Binding the VapD endoribonuclease with a small protein

A protein surface made of strands and a short helix poses a mixed chemical problem. Backbone groups need hydrogen-bond partners, nonpolar side chains need shelter from water, and charged groups must stay solvated or find a counterpart. Here an 88-residue minibinder meets such a site on the bacterial endoribonuclease VapD. All structures and effects described come from computational prediction and may not reflect real binding.

Target sequence: MYAIAFLVVKDTQDYHPKGVQQAYTDIGAVLAKFGFVRTQGSLYINMNEDMANLFQAMNALKQLAWISQSVRDIRAFRIEQWSDFTDFIRN

Starting binder: QEEELEAEIMRFAAAFADLLKKDGLTVLINFGDDSFLIITYDKKSKSFSAILFDTDEDGVEPEAEYADIDEAEFRDFFIRVVREKKNQ

In silico complex, binder last:
């Protein structure tokens, strides 16, 4: 699966008309058009390992006028194994 | 109880390290909704790297990044991360 994780920096208020929360919402809406589904925070996944689709999603993010000033640490991963340790750490 | 938990962590860490070394793959481990760990093994350097992310309602932030974790260090590293998350 492909995963995308990103951080919207707090000084985004200077670059996005409606602030940090709307920046997260707008990015999520763009990623959703390419089949990326939110799992936790700003971690999005796509079970379909389509590299062309991943590049198109990244290009769509680049179209946002404020993206380069507002987003730090945007990273994409090809995940081969997913393990849920929730029960292990919370018992 | 604590001894049983320790043994389970060590068993899982050993099996996990073998999987990563075999294929040189990237793995995601989530610790509930609060954080997740991305682990990658590089076959050329024979070492692990990892990024621990904090998760809040809206975003994720790299809490820590680790590099050049050799095979002898990986088990202790993984156990330390799991214990820190269990104590939070």
């Amino acid at each position: 699966m492909y995963a995308i994780a990103f951080l919207v920096v707090k000084d985004t208020q200077d670059y996005h008309p409606k602030g940090v929360q709307q920046a997260y919402t707008d990015i999520g809406a763009v990623l959703a058009k390419f089949g990326f589904v939110r799992t936790q925070g700003s971690l999005y996944i796509n079970m379909n390992e389509d590299m062309a689709n991943l590049f198109q999603a990244m290009n769509a993010l680049k179209q946002l006028a404020w993206i380069s000033q507002s987003v730090r640490d945007i990273r994409a991963f090809r995940i081969e194994q997913w393990s849920d340790f929730t029960d292990f750490i919370r018992n | 109880q604590e001894e049983e938990l320790e043994a389970e962590i060590m068993r899982f860490a050993a099996a996990f390290a073998d999987l990563l070394k075999k294929d040189g793959l990237t793995v995601l481990i989530n610790f509930g909704d609060d954080s997740f760990l991305i682990i990658t093994y590089d076959k050329k350097s024979k070492s692990f790297s990892a990024i621990l992310f904090d998760t809040d309602e809206d975003g994720v932030e790299p809490e820590a990044e680790y590099a050049d974790i050799d095979e002898a260090e990986f088990r202790d590293f993984f156990i330390r991360v799991v214990r820190e998350k269990k104590n939070q």

Each step makes one or more swaps in the current lead, which at first is the starting binder. Swapped residues always belong to the binder.

The complex bearing Phe31Leu is likely looser than that of the current lead. Phe31, in the loop after the binder's first strand, rests against target Phe85 and Ile89. With leucine the model cannot place the binder reliably, so the new contacts are unknown. The smaller side chain may cover this nonpolar pair less fully.

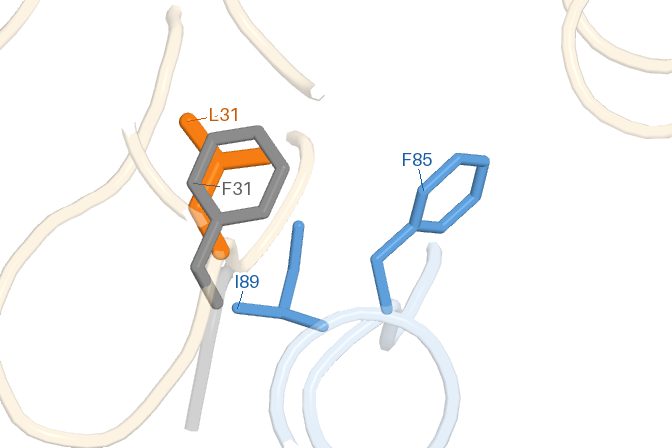
Phe31Leu beside target Phe85 and Ile89, with the old side chain gray, the new one orange and target residues blue. In every panel, a dashed line is a polar contact in that particular model; some don't hold up in repeat predictions, and the text doesn't count them.

The Leu28Tyr/Glu65Leu variant's affinity probably sinks below the current lead's. Leu28 lies against target Ile79 and Trp82 while its backbone pairs with Gln81 and Ser83. Glu65, on the binder's fourth strand, forms a salt bridge with target Arg75. No dependable arrangement emerges, and either the bulkier ring or the lost charge could be responsible.

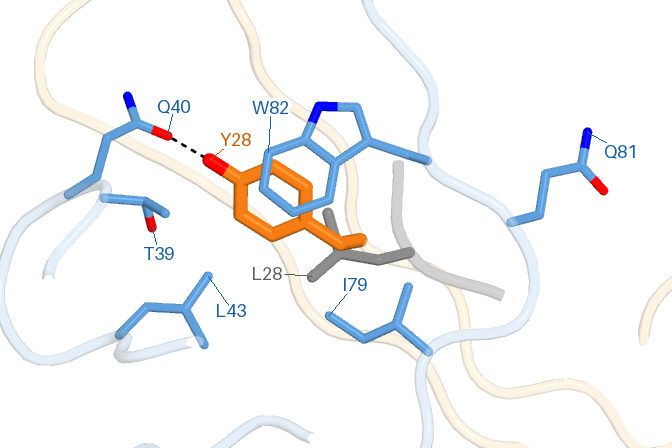
Leu28Tyr near target Leu43, Ile79 and Trp82.

Phe36Glu is a probable impairment to binding. Phe36, on the second strand, lies against target Gln40 and Leu43. The variant's position is uncertain, but a carboxylate would plausibly be costly to bury beside leucine.

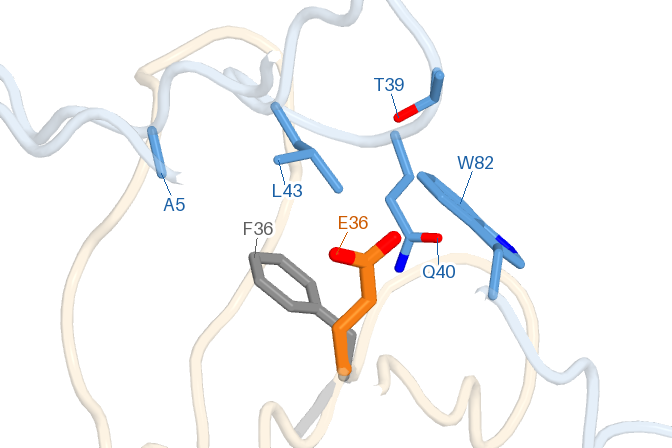
Phe36Glu, overlaid on the earlier pose, near target Gln40 and Leu43.

With Leu28Ile, predicted binding goes down, and the model settles on no clear complex. Isoleucine keeps leucine's size and nonpolar character but branches closer to the backbone. The fit against target Ile79 and Trp82 therefore seems to depend on shape.

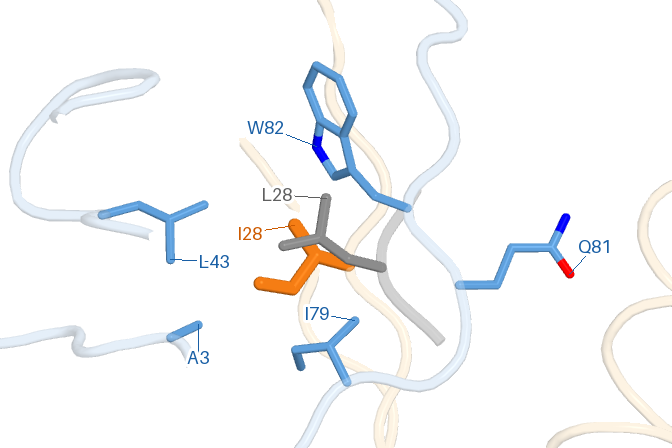
Leu28Ile near target Ile79 and Trp82.

Within the binder, the Phe53Val change decreases expected affinity. Phe53, on the third strand, meets the ring of target Phe77. The variant cannot be positioned with assurance; valine may be too short to replace that aromatic contact.

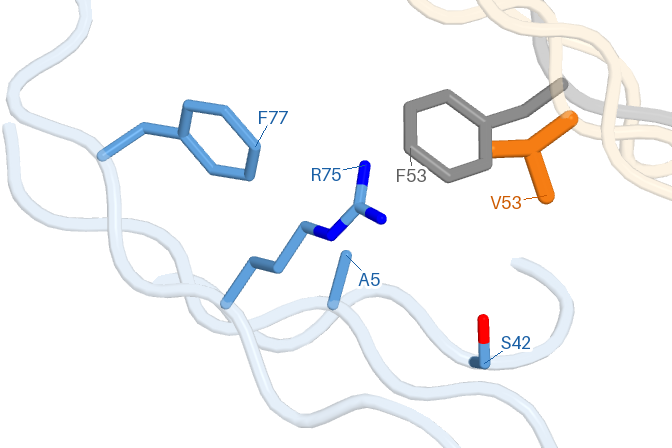
Phe53Val near target Arg75 and Phe77.

Phe53Pro/Glu57Ser is thought to leave the binder less able to bind. The ring facing target Phe77 is again removed, and proline also deprives the strand of a backbone NH. The loop residue Glu57 originally hydrogen-bonds through its backbone to target Arg38. With no reliable geometry for the variant, the two effects cannot be separated.

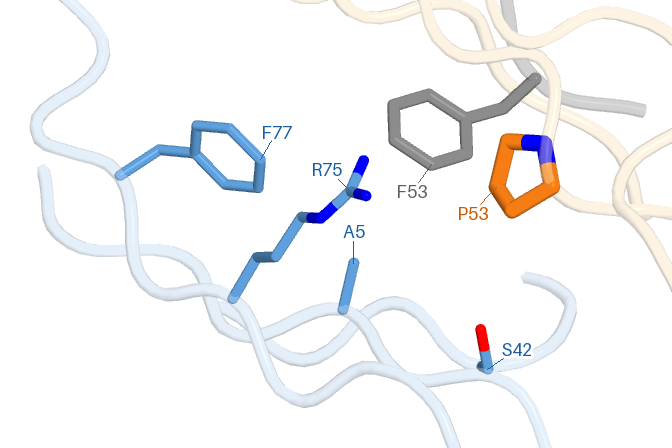
Phe53Pro near target Arg75 and Phe77.

The complex with Leu28Asn/Gly32His is likely looser, and its arrangement is unresolved. Asparagine brings a polar amide to the nonpolar contact with target Ile79 and Trp82. Histidine may restrict the loop where the Gly32 backbone bonds to target Thr86. Either could matter, and the starting binder remains the current lead.

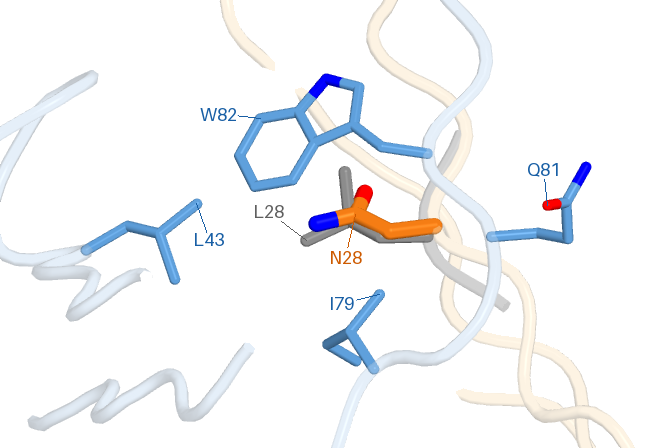
Leu28Asn, overlaid on the earlier pose, near target Ile79 and Trp82.

The Asn30Thr variant's affinity probably rises far above the current lead's. Asn30, on the first strand, hydrogen-bonds to target Trp82 and pairs its backbone with Ser83 and Phe85. Threonine keeps these bonds and turns a simple contact with target Asp84 into a hydrogen bond. Binder Leu28 now also reaches target Leu43, and binder Lys85 reaches target Ile89. Threonine's preference for strands and its well-placed hydroxyl plausibly steady the pairing. This variant becomes the current lead.

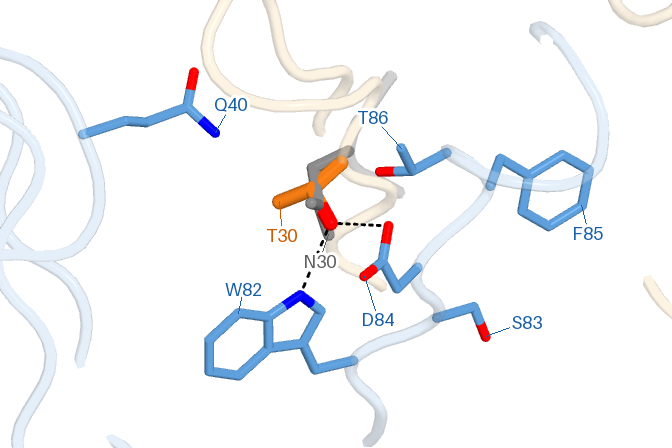
Asn30Thr among target Trp82, Ser83, Asp84 and Phe85.

Ser35Asn/Val82Phe is a probable impairment, and a large one. Loop position 35 keeps its backbone bond to target Gln40. On the binder's second helix, Val82 touches target Phe85 and Phe88, whereas phenylalanine touches Phe85 and Ile89, and binder Lys85 loses its contact with Ile89. Crowding by the ring is a reasonable suspicion, though neither swap is tested alone.

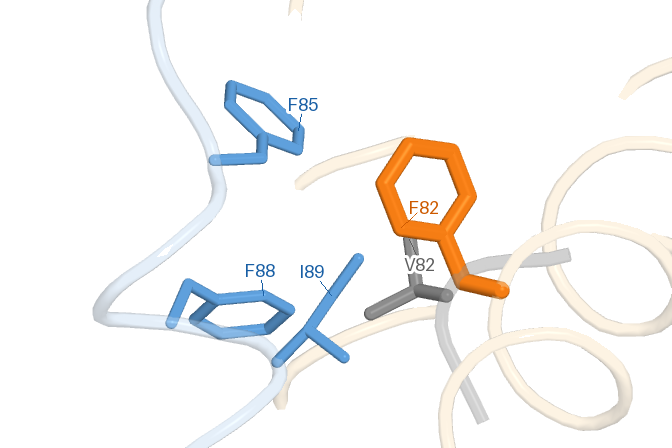
Val82Phe near target Phe85, Phe88 and Ile89.

With Glu8Asn/Ile51Thr, predicted binding goes down. Position 8, on the first helix, still touches target Phe88. Ile51, on the third strand, lies against target Arg75 and Phe77, but threonine only grazes Arg75. Binder Phe53 gains target Arg75 and loses Ala5. Thinner nonpolar cover over Phe77 may contribute to the decline.

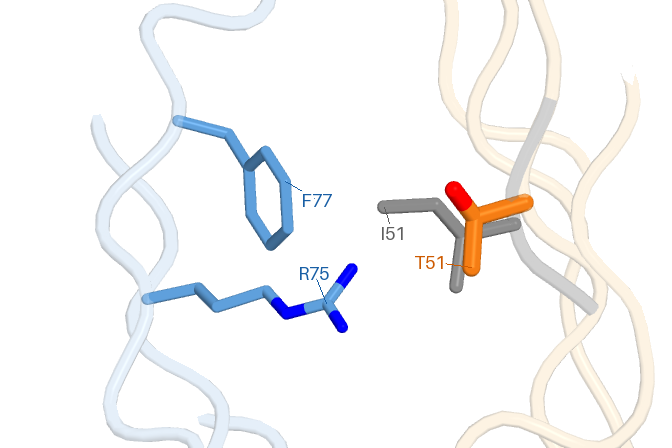
Ile51Thr near target Arg75 and Phe77.

The Leu5Trp/Gly32Asn change sharply decreases expected affinity. Either residue at position 5, on the first helix, only brushes target Phe88. Gly32 makes backbone hydrogen bonds to target Gln40 and Thr86, which asparagine exchanges for simple contact with Thr86. Binder Thr30 also loses its bond to target Asp84. New contacts with target Gln40 and Arg72 apparently do not compensate. The loop may need glycine's freedom, although the tryptophan could share the blame.

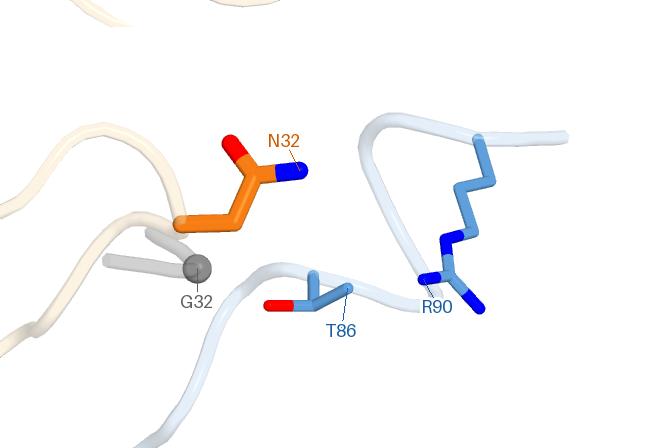
Gly32Asn near target Thr86 and Arg90.

Lys85Asp is thought to leave the binder much less able to bind, with no trustworthy placement on the target. Lys85, on the second helix, leans on target Ile89, presumably through its hydrocarbon stem. Aspartate is shorter, opposite in charge and less suited to helices, any of which could hurt.

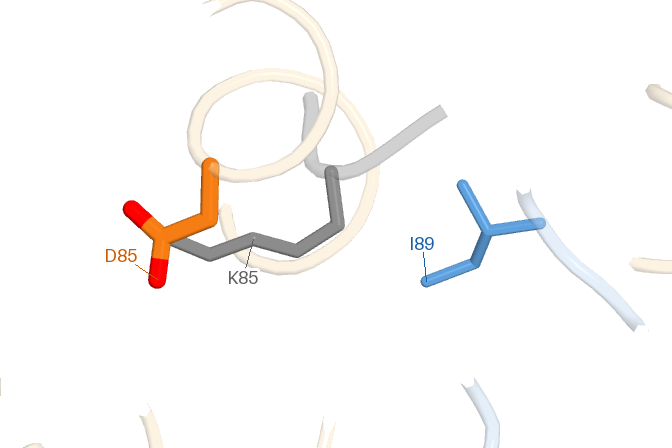
Lys85Asp beside target Ile89.

The complex bearing Phe12Met/Pro62Val is likely tighter. In the current lead, Phe12 on the first helix has no consistent target contact, whereas flexible methionine reaches target Phe85 and Phe88. On the fourth strand, Pro62 skims target Asp73 and Arg75, and valine skims Leu7 instead. Binder Phe16, Asp34 and Ile38 gain contacts with target Phe85, Gly41 and Ile79 respectively, while binder Val60 loses target Ser42. Better nonpolar filling and a more regular strand could both help. The two swaps are carried forward together.

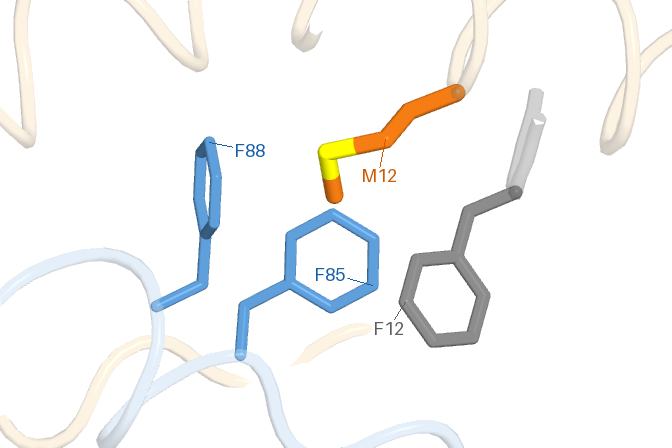
Phe12Met near target Phe85 and Phe88.

The Val60Ala variant's affinity probably stays level with the current lead's. Val60, on the fourth strand, touches target Lys10, and alanine scarcely does, suggesting that this contact contributes little. The swap is not retained.

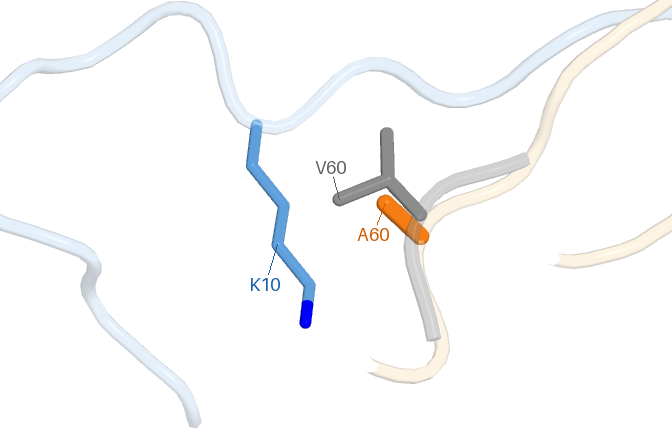
Val60Ala beside target Lys10.

Val60Ser/Glu61Gly is a probable wash for binding. Serine still touches target Lys10. Glu61 hydrogen-bonds to target Tyr24 and the Val8 backbone, while glycine bonds to Val8 through its own backbone. Binder Asp56 gains a salt bridge with target Lys10, and the binder's Gly59 backbone bonds to target Tyr24. These replacements may offset the losses, and the current lead stands.

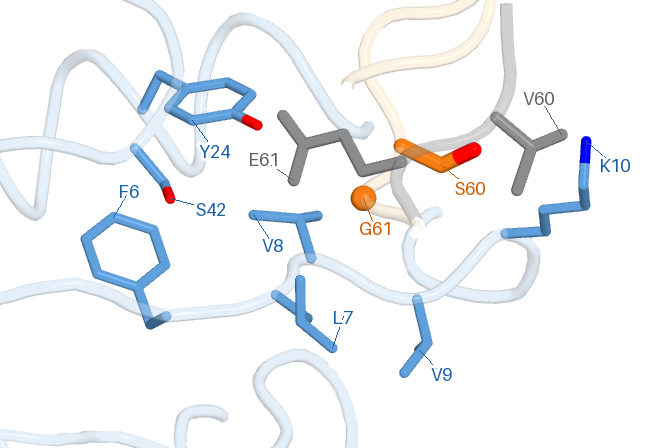
Val60Ser/Glu61Gly near target Val8, Lys10 and Tyr24.

With Ile38Met, predicted binding goes down. Both side chains, on the second strand, meet target Phe77 and Ile79, so the contacts do not explain the difference. Isoleucine's greater rigidity and strand preference are possible reasons.

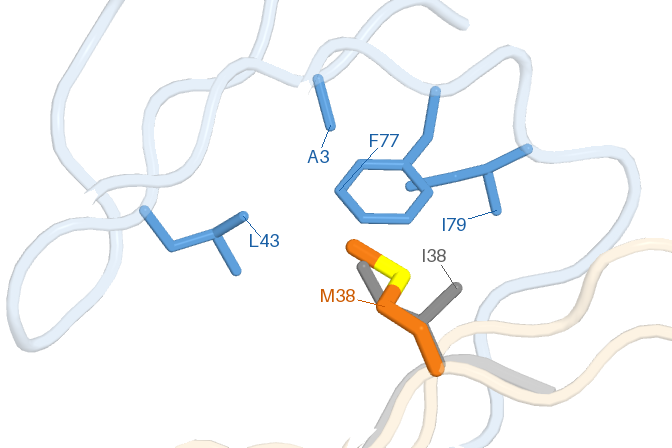
Ile38Met near target Phe77 and Ile79.

Within the binder, the Leu25Ile change increases expected affinity. Both residues touch target Glu80 from the loop before the first strand. Elsewhere, binder Leu5 settles against target Phe88 and the binder's Gly32 backbone bonds to target Arg90, while binder Ile38 loses target Ile79 and binder Lys86 loses its packing against target Phe88. The unchanged local contact offers no explanation, though a subtle shift in seating is possible. This variant becomes the current lead.

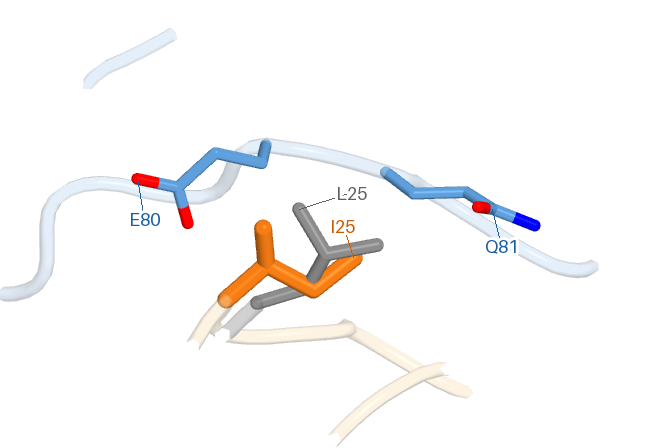
Leu25Ile near target Glu80 and Gln81.

Val27Leu/Glu61Pro is thought to leave the binder less able to bind. Position 27, on the first strand, keeps its contact with target Gln81. Proline gives up Glu61's hydrogen bonds to target Val8 and Tyr24, and binder Phe53 loses target Leu7 and Phe77. Unlike glycine, proline has no backbone NH to offer and may distort the strand, but its effect is not isolated.

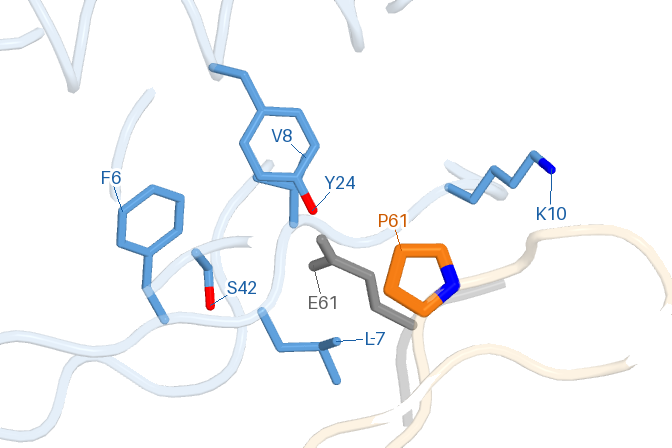
Glu61Pro near target Leu7, Val8 and Tyr24.

The best design overall carries Phe12Met/Leu25Ile/Asn30Thr/Pro62Val. It is predicted to bind far better than the starting binder, with a confidently modelled interface.

Final binder: QEEELEAEIMRMAAAFADLLKKDGITVLITFGDDSFLIITYDKKSKSFSAILFDTDEDGVEVEAEYADIDEAEFRDFFIRVVREKKNQ

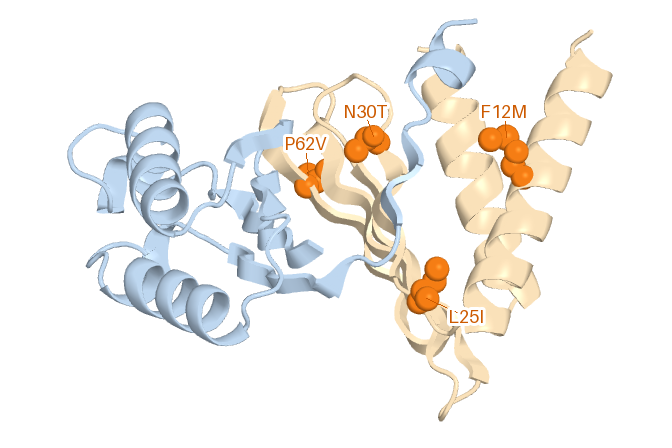
The final complex, with the target pale blue, the binder pale orange and side chains that differ from the start as orange spheres.

The predictions favor a binder whose first strand pairs with the target backbone from Glu80 to Phe85. On that strand they favor threonine at 30, bonding to target Trp82 and Asp84, and leucine at 28, fitted against target Leu43, Ile79 and Trp82. Isoleucine is preferred at 25, just before it.

Nonpolar cover is favored on either side. Target Phe85, Phe88 and Ile89 are served by binder Phe31, Val82, the long Lys85 side chain and Met12, whose benefit is seen only together with Val62. Target Phe77 is served by binder Ile38, Ile51 and Phe53, and target Leu43 by binder Phe36. Binder Gly32 and Glu65 supply polar links, though neither is tested alone, while position 60 tolerates small residues.

The predictions argue against shrinking the rings at 31 and 53, reshaping Leu28, placing methionine at 38 or introducing acids at 36 and 85. Less certainly, they discourage a side chain at 32, extra bulk at 82, a polar residue at 51 and proline within the binder's strands.